A single lysine stood out in the site studied here, because it carried its positive charge on a strand lined mostly with aliphatic side chains. The target was a DUF1937 domain-containing protein from a viral metagenome, and the binder was a minibinder of 67 residues. All the structures, and every effect on binding described below, came from a structure prediction model; none was measured in a laboratory.

Target sequence: MEKTSEITYLASVYFSPDWKVKEHRYNLACQACNFLIRDENIMVFSPIVHWHHVSVRFGIPGDYQTWKEYNGRMIELLSSFTILLTNDWEESKGGADELEYAQLLGKPIKTLKHLKNNKFKLLD
Starting binder sequence: MSVSEKELIELAKEAIEKAGSPSEAIKVIWAAQKEVRSSGGSEDTYRNVIKEIIKAFFKFVNKKVDD

The lysine was the target's K113. Around it lay I83, L85, I109, T111, L115 and L123, which formed a largely nonpolar strand surface. Beside this ran a more polar helical region containing W89, E90, E91, K93, A96, D97, L99, E100, Q103 and L104. The binder met the site with two helices. On helix 2, P22 packed against L123, I26 against I109 and I29 against L99, while W30 lay on Q103 and L104. Further along, Q33 hydrogen-bonded to the backbone of A96 and R37 formed a salt bridge with E100. On helix 3, Y46 hydrogen-bonded to E100, R47 paired with D97, F57, F58 and V61 covered L85, and N62 hydrogen-bonded to K113.

The first design carried W30→Y, in the middle of the binder's helix 2. It ranked far higher than the starting binder and became the parent. W30 had packed on the target's Q103 and L104, whereas Y30 packed on E100 and Q103. Nearby, the backbone of I26 gained a hydrogen bond to Q103, R37 packed on E100 and R47 packed on K93, although I54 lost A96 and F58 lost W89. Tyrosine, being aromatic yet polar at its tip, probably suited this charged and polar patch better than the bulkier indole.

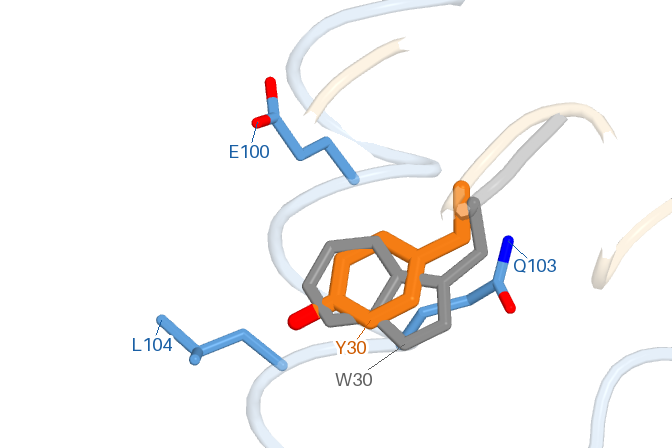
W30→Y on the binder, with the old side chain in gray, the new one in orange and the target's E100, Q103 and L104 in blue. Each close-up shows one of several predicted models, with close polar atoms joined by dashes; the text counts only contacts that most of the models share.

The next design tested V61→E on helix 3, the face turned toward the strands. The substitution was predicted to be deleterious, and the parent was kept. V61 had packed on the target's L85, T111 and K113; E61 kept only a hydrogen bond from its backbone to K113. F57 picked up T111 and F58 picked up I83, but R47 lost its contacts with K93. A likely reason is that a charged side chain was poorly matched to the nonpolar part of this surface, even with a lysine close by.

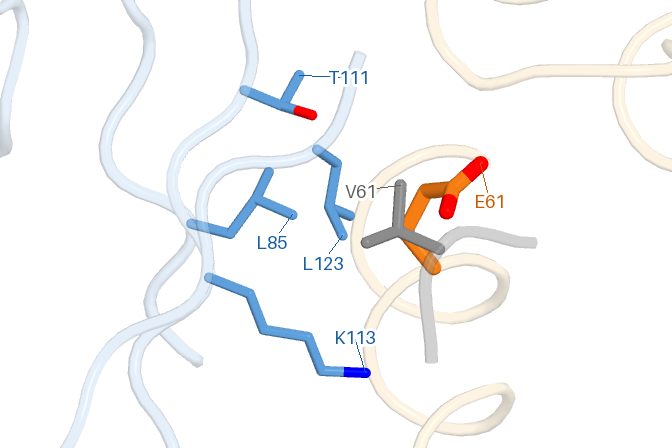
V61→E on the binder, shown with L85, T111, K113 and L123 of the target.

S23→H followed, near the start of helix 2. This design ranked lower than the parent and was not carried forward. In the parent, S23 made only light contact with the target's I109 and D124. H23 formed a hydrogen bond to D124 through its backbone, with no lasting contact from the new side chain. The contacts alone do not account for the drop.

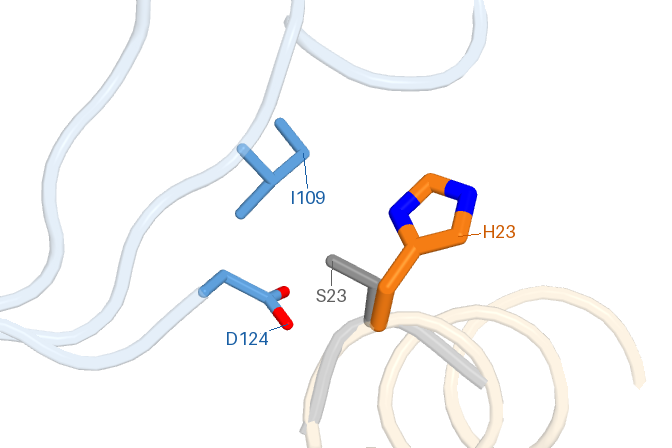
S23→H on the binder, shown with I109 and D124 of the target.

At the same position, S23→K placed a positive charge near an acidic residue. The modelled interface deteriorated, and the parent again stood. K23 did pack on the target's D124, but no salt bridge appeared, and F58 on helix 3 lost its contact with K113. Opposite charges might have been thought favorable here, and the contacts offer no clear reason why the design fell behind.

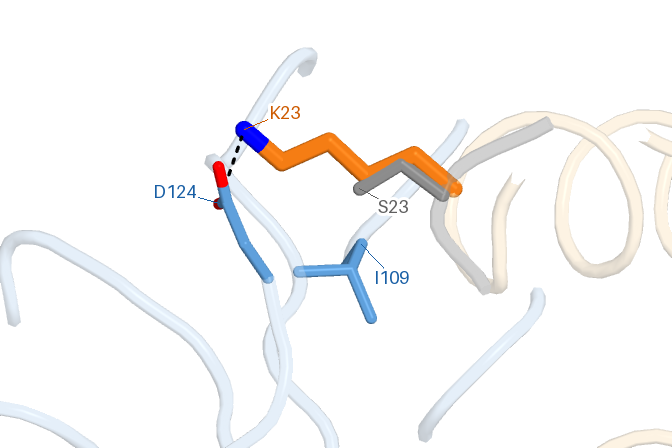
S23→K on the binder, shown with I109 and D124 of the target.

Y30→I returned to the middle of helix 2, exchanging an aromatic side chain for an aliphatic one. It was expected to hurt binding badly, ranking far below the parent, which was retained. I30 still packed on the target's Q103 but no longer reached E100. I26 lost both its packing and its backbone hydrogen bond to Q103, R37 stopped packing on E100, and the binder's E43 came close to D97, a residue of like charge. Isoleucine is smaller than tyrosine and wholly nonpolar, which probably made it a poor partner for E100 and Q103.

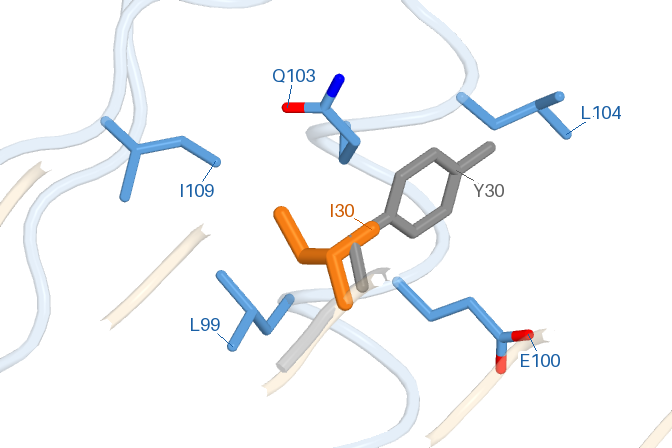
Y30→I on the binder, shown with L99, E100, Q103, L104 and I109 of the target.

N62→I, toward the end of helix 3, replaced an amide with a hydrocarbon side chain. The design ranked lower, so the parent did not change. N62 had hydrogen-bonded to the target's K113, while I62 made only slight contact with it. F58 and V61 also lost their packing on that lysine. The simplest inference is that isoleucine, unable to hydrogen-bond through its side chain, left K113 without a polar partner at this position.

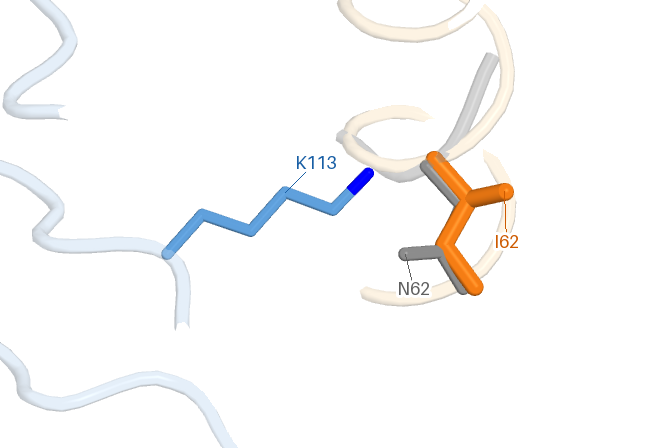
N62→I on the binder, shown with K113 of the target.

F58→W/V61→A changed neighboring positions on helix 3 together, one side chain growing and the other shrinking. The pair was predicted to be neutral, and the parent was kept. W58 stayed on the target's L85, N87 and K113 but gave up T86. A61 kept K113 while losing L85 and T111. Elsewhere, F57 gained T111 and V65 gained L115. These gains may have offset the losses, but because the substitutions were made together, neither can be judged alone.

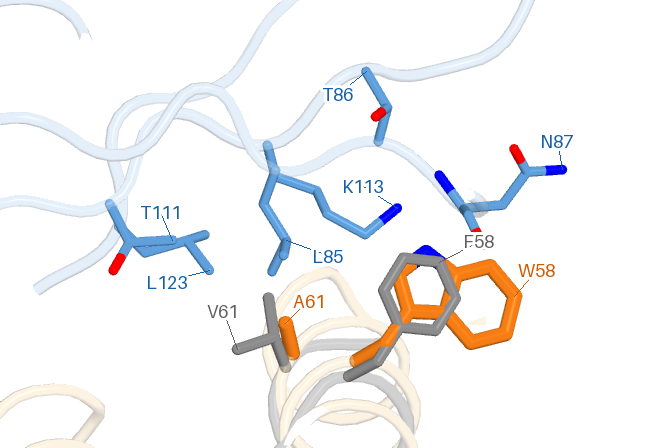
F58→W/V61→A on the binder, shown with L85, T86, N87, T111, K113 and L123 of the target.

Y30→H kept a ring at position 30, but a smaller and more polar one. The design ranked far lower than the parent and was set aside. H30 packed on the target's Q103 and L104, having given up E100. On helix 3, F58 lost K113 and V61 lost T111. Having a ring was evidently not enough in the model; the lost contact with E100 probably contributed.

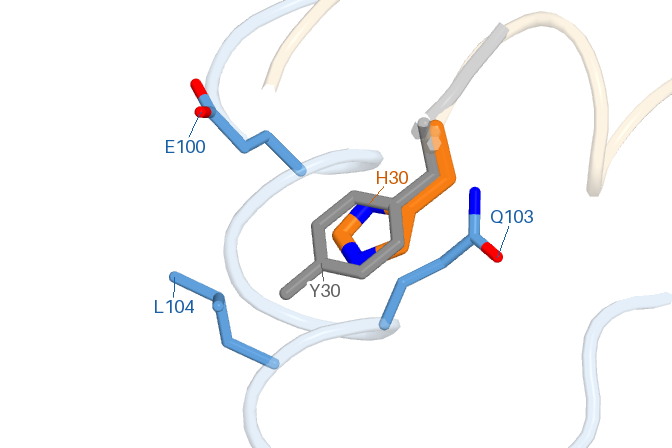
Y30→H on the binder, shown with E100, Q103 and L104 of the target.

F58→Y added a hydroxyl group to an aromatic side chain on helix 3. It ranked higher and became the new parent. Y58 packed on the same target residues as F58 had: L85, T86, N87 and K113. I26 gained I83, while V61 lost T111. The contacts explain the improvement only weakly, though a polar tip may have been better suited to a spot that included N87 and K113.

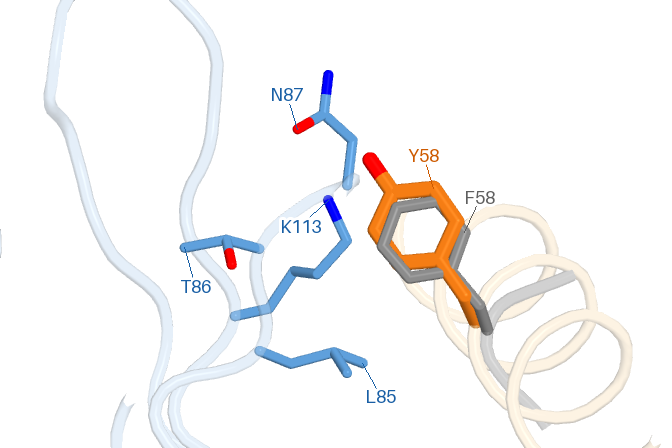
F58→Y on the binder, shown with L85, T86, N87 and K113 of the target.

V65→L lengthened an aliphatic side chain near the end of helix 3. Its predicted effect was negligible, and the parent remained in place. V65 had packed on the target's K113; L65 did so too and also touched K121 and L123. The wider nonpolar contact brought no predicted advantage, and the contacts do not show why.

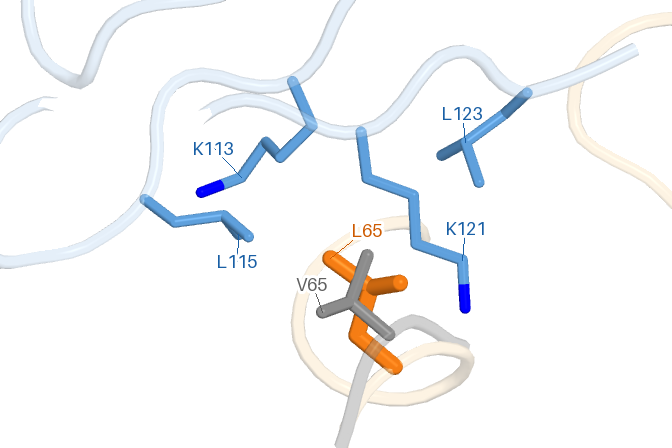
V65→L on the binder, shown with K113, L115, K121 and L123 of the target.

Y30→W/F57→T combined a larger aromatic on helix 2 with a smaller, more polar residue on helix 3. The modelled interface deteriorated severely, and the parent was retained. W30 packed on the target's Q103 but not on E100, while T57 lost the contact F57 had made with L85 and found no steady replacement. I26 lost I83 and its contacts with Q103, although I54 gained A96. Tryptophan had already ranked far below tyrosine at position 30 in the starting background, so it may account for much of the fall, but the share due to F57→T remains unknown.

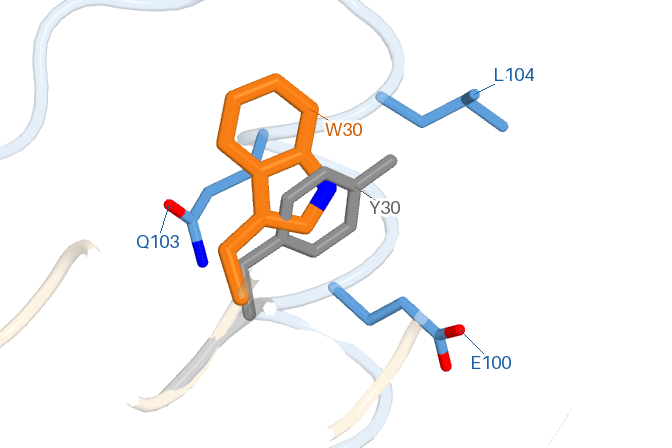
Y30→W on the binder, shown with E100, Q103 and L104 of the target.

Q33→F put an aromatic residue in place of an amide on helix 2. This was predicted to be deleterious, leaving the parent unchanged. Q33 had hydrogen-bonded to the backbone of the target's A96 and packed on E100. F33 kept E100 and added L99, but the hydrogen bond disappeared. Y30 gained L104 and V65 gained L123, while I29 lost L99 and I26 lost I83 and Q103. The added nonpolar contact probably did not repay the lost hydrogen bond.

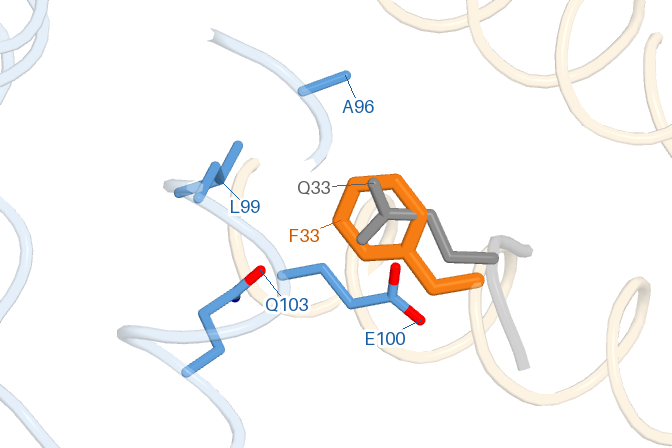
Q33→F on the binder, shown with A96, L99, E100 and Q103 of the target.

N62→D exchanged the amide on helix 3 for a negatively charged side chain of similar size. The design ranked level with the parent, which was kept. Where N62 had hydrogen-bonded to the target's K113, D62 packed on it and formed a salt bridge. One polar interaction had taken the place of another, which plausibly explains why little changed.

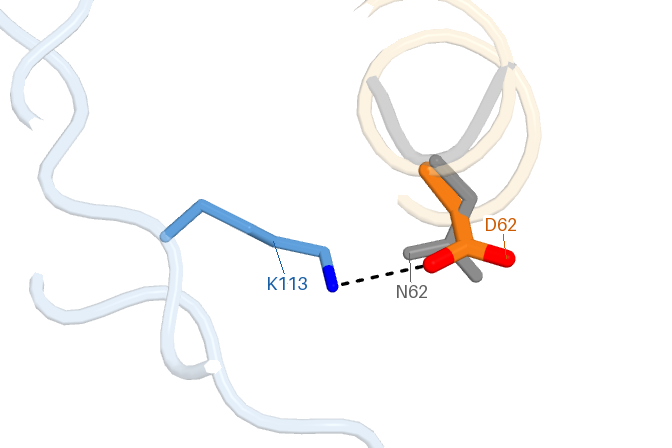
N62→D on the binder, shown with K113 of the target.

Y30→D brought a negative charge to the middle of helix 2. It was expected to hurt, and the parent stood. D30 packed on the target's Q103 but not on E100, and I26 lost I83 along with its packing and backbone hydrogen bond to Q103. Repulsion between the new charge and the acidic E100 was a probable contributor.

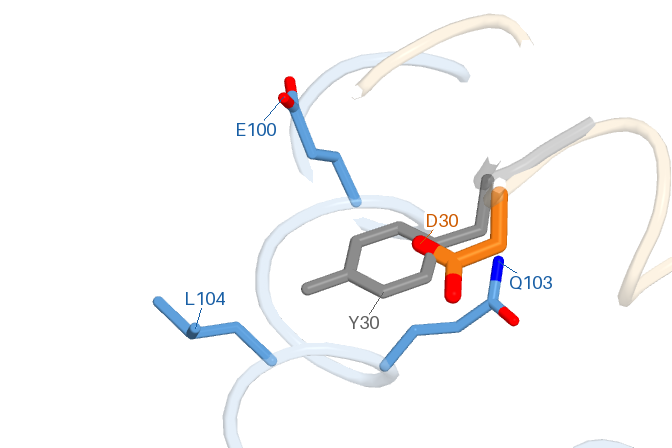
Y30→D on the binder, shown with E100, Q103 and L104 of the target.

Y46→N/Y58→F altered two tyrosines on helix 3. The design ranked far lower and was not carried forward. Y46 had hydrogen-bonded to the target's E100, whereas N46 made no steady contact. F58 kept L85 but lost T86, N87 and K113, and I26 lost I83 and Q103. Asparagine is shorter than tyrosine, so the loss of E100 probably mattered, but the pair does not show how much each substitution cost.

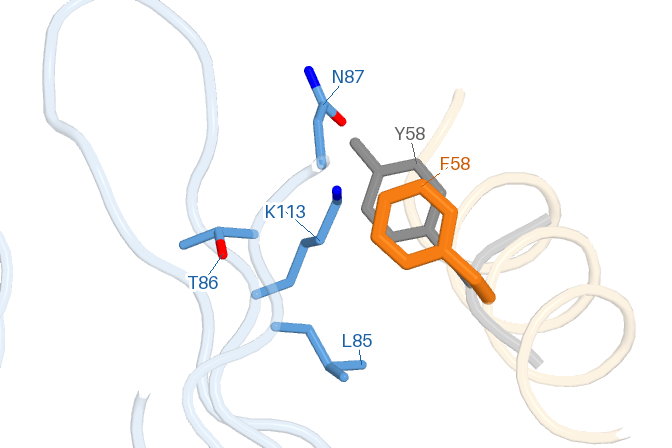
Y58→F on the binder, shown with L85, T86, N87 and K113 of the target.

R47→Y/N62→Q changed two polar contacts on helix 3. The modelled interface improved, and this design became the parent. R47 had formed a salt bridge with the target's D97, hydrogen-bonded to the backbone of K93 and packed on K93. Y47 packed on both K93 and D97 and hydrogen-bonded to D97. Q62 kept the hydrogen bond to K113 and also packed on it. K51 gained a salt bridge with E91, F57 gained T111 and Y58 gained a hydrogen bond to K113. The longer amide may have covered the lysine better, but the benefit cannot be divided between the substitutions.

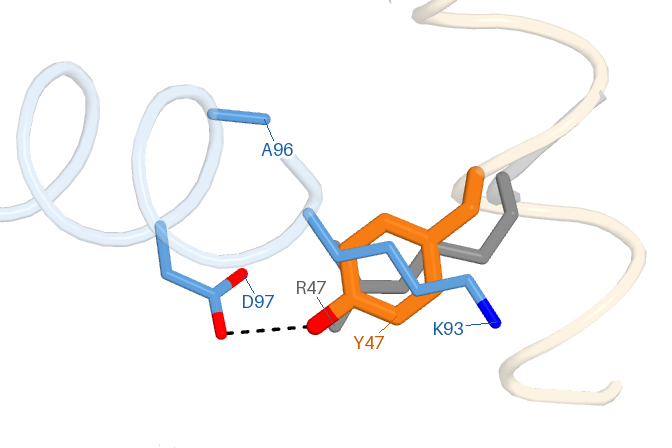
R47→Y on the binder, shown with K93, A96 and D97 of the target.

The best design overall was therefore this last parent, which carried W30→Y, F58→Y, R47→Y and N62→Q and ranked far above the starting binder.

Final binder sequence: MSVSEKELIELAKEAIEKAGSPSEAIKVIYAAQKEVRSSGGSEDTYYNVIKEIIKAFYKFVQKKVDD

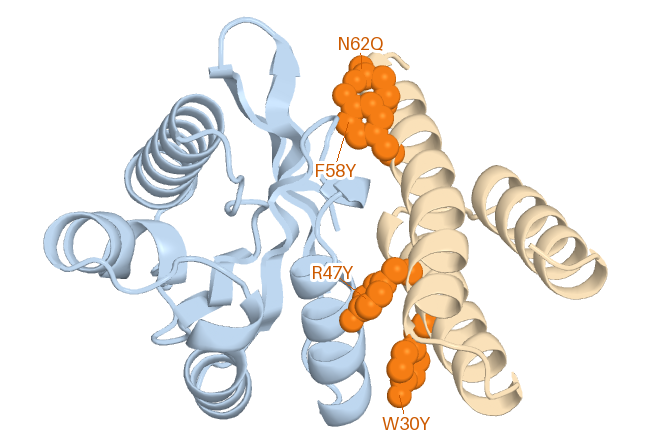
The whole final complex, with the target in pale blue, the binder in pale orange and the side chains that differ from the start as orange spheres.

Taken together, the predictions favored a binder that matched the target's mixed surface patch by patch. Position 30 was the most thoroughly tested: tyrosine, which packed on E100 and Q103, outranked tryptophan, isoleucine, histidine and aspartate, although tryptophan's second test was paired with another change. Close by, Q33 was better left as an amide that could reach the backbone of A96. Y46 appeared worth keeping for its hydrogen bond to E100, though it was tested only in a pair. Tyrosine at position 47 looked suitable beside K93 and D97, with the same reservation.

Facing the strands, position 58 favored an aromatic side chain, with tyrosine ahead of phenylalanine, and position 61 disfavored a negative charge. K113 called for a polar partner at position 62: asparagine and aspartate ranked alike, isoleucine fell behind, and glutamine was part of an improved pair. Position 65 accepted either valine or leucine, while S23 was better left small than changed to histidine or lysine. The main things to avoid, according to the model, were losing contact with E100, leaving K113 without a polar partner, and trading a well-placed hydrogen bond for extra nonpolar bulk.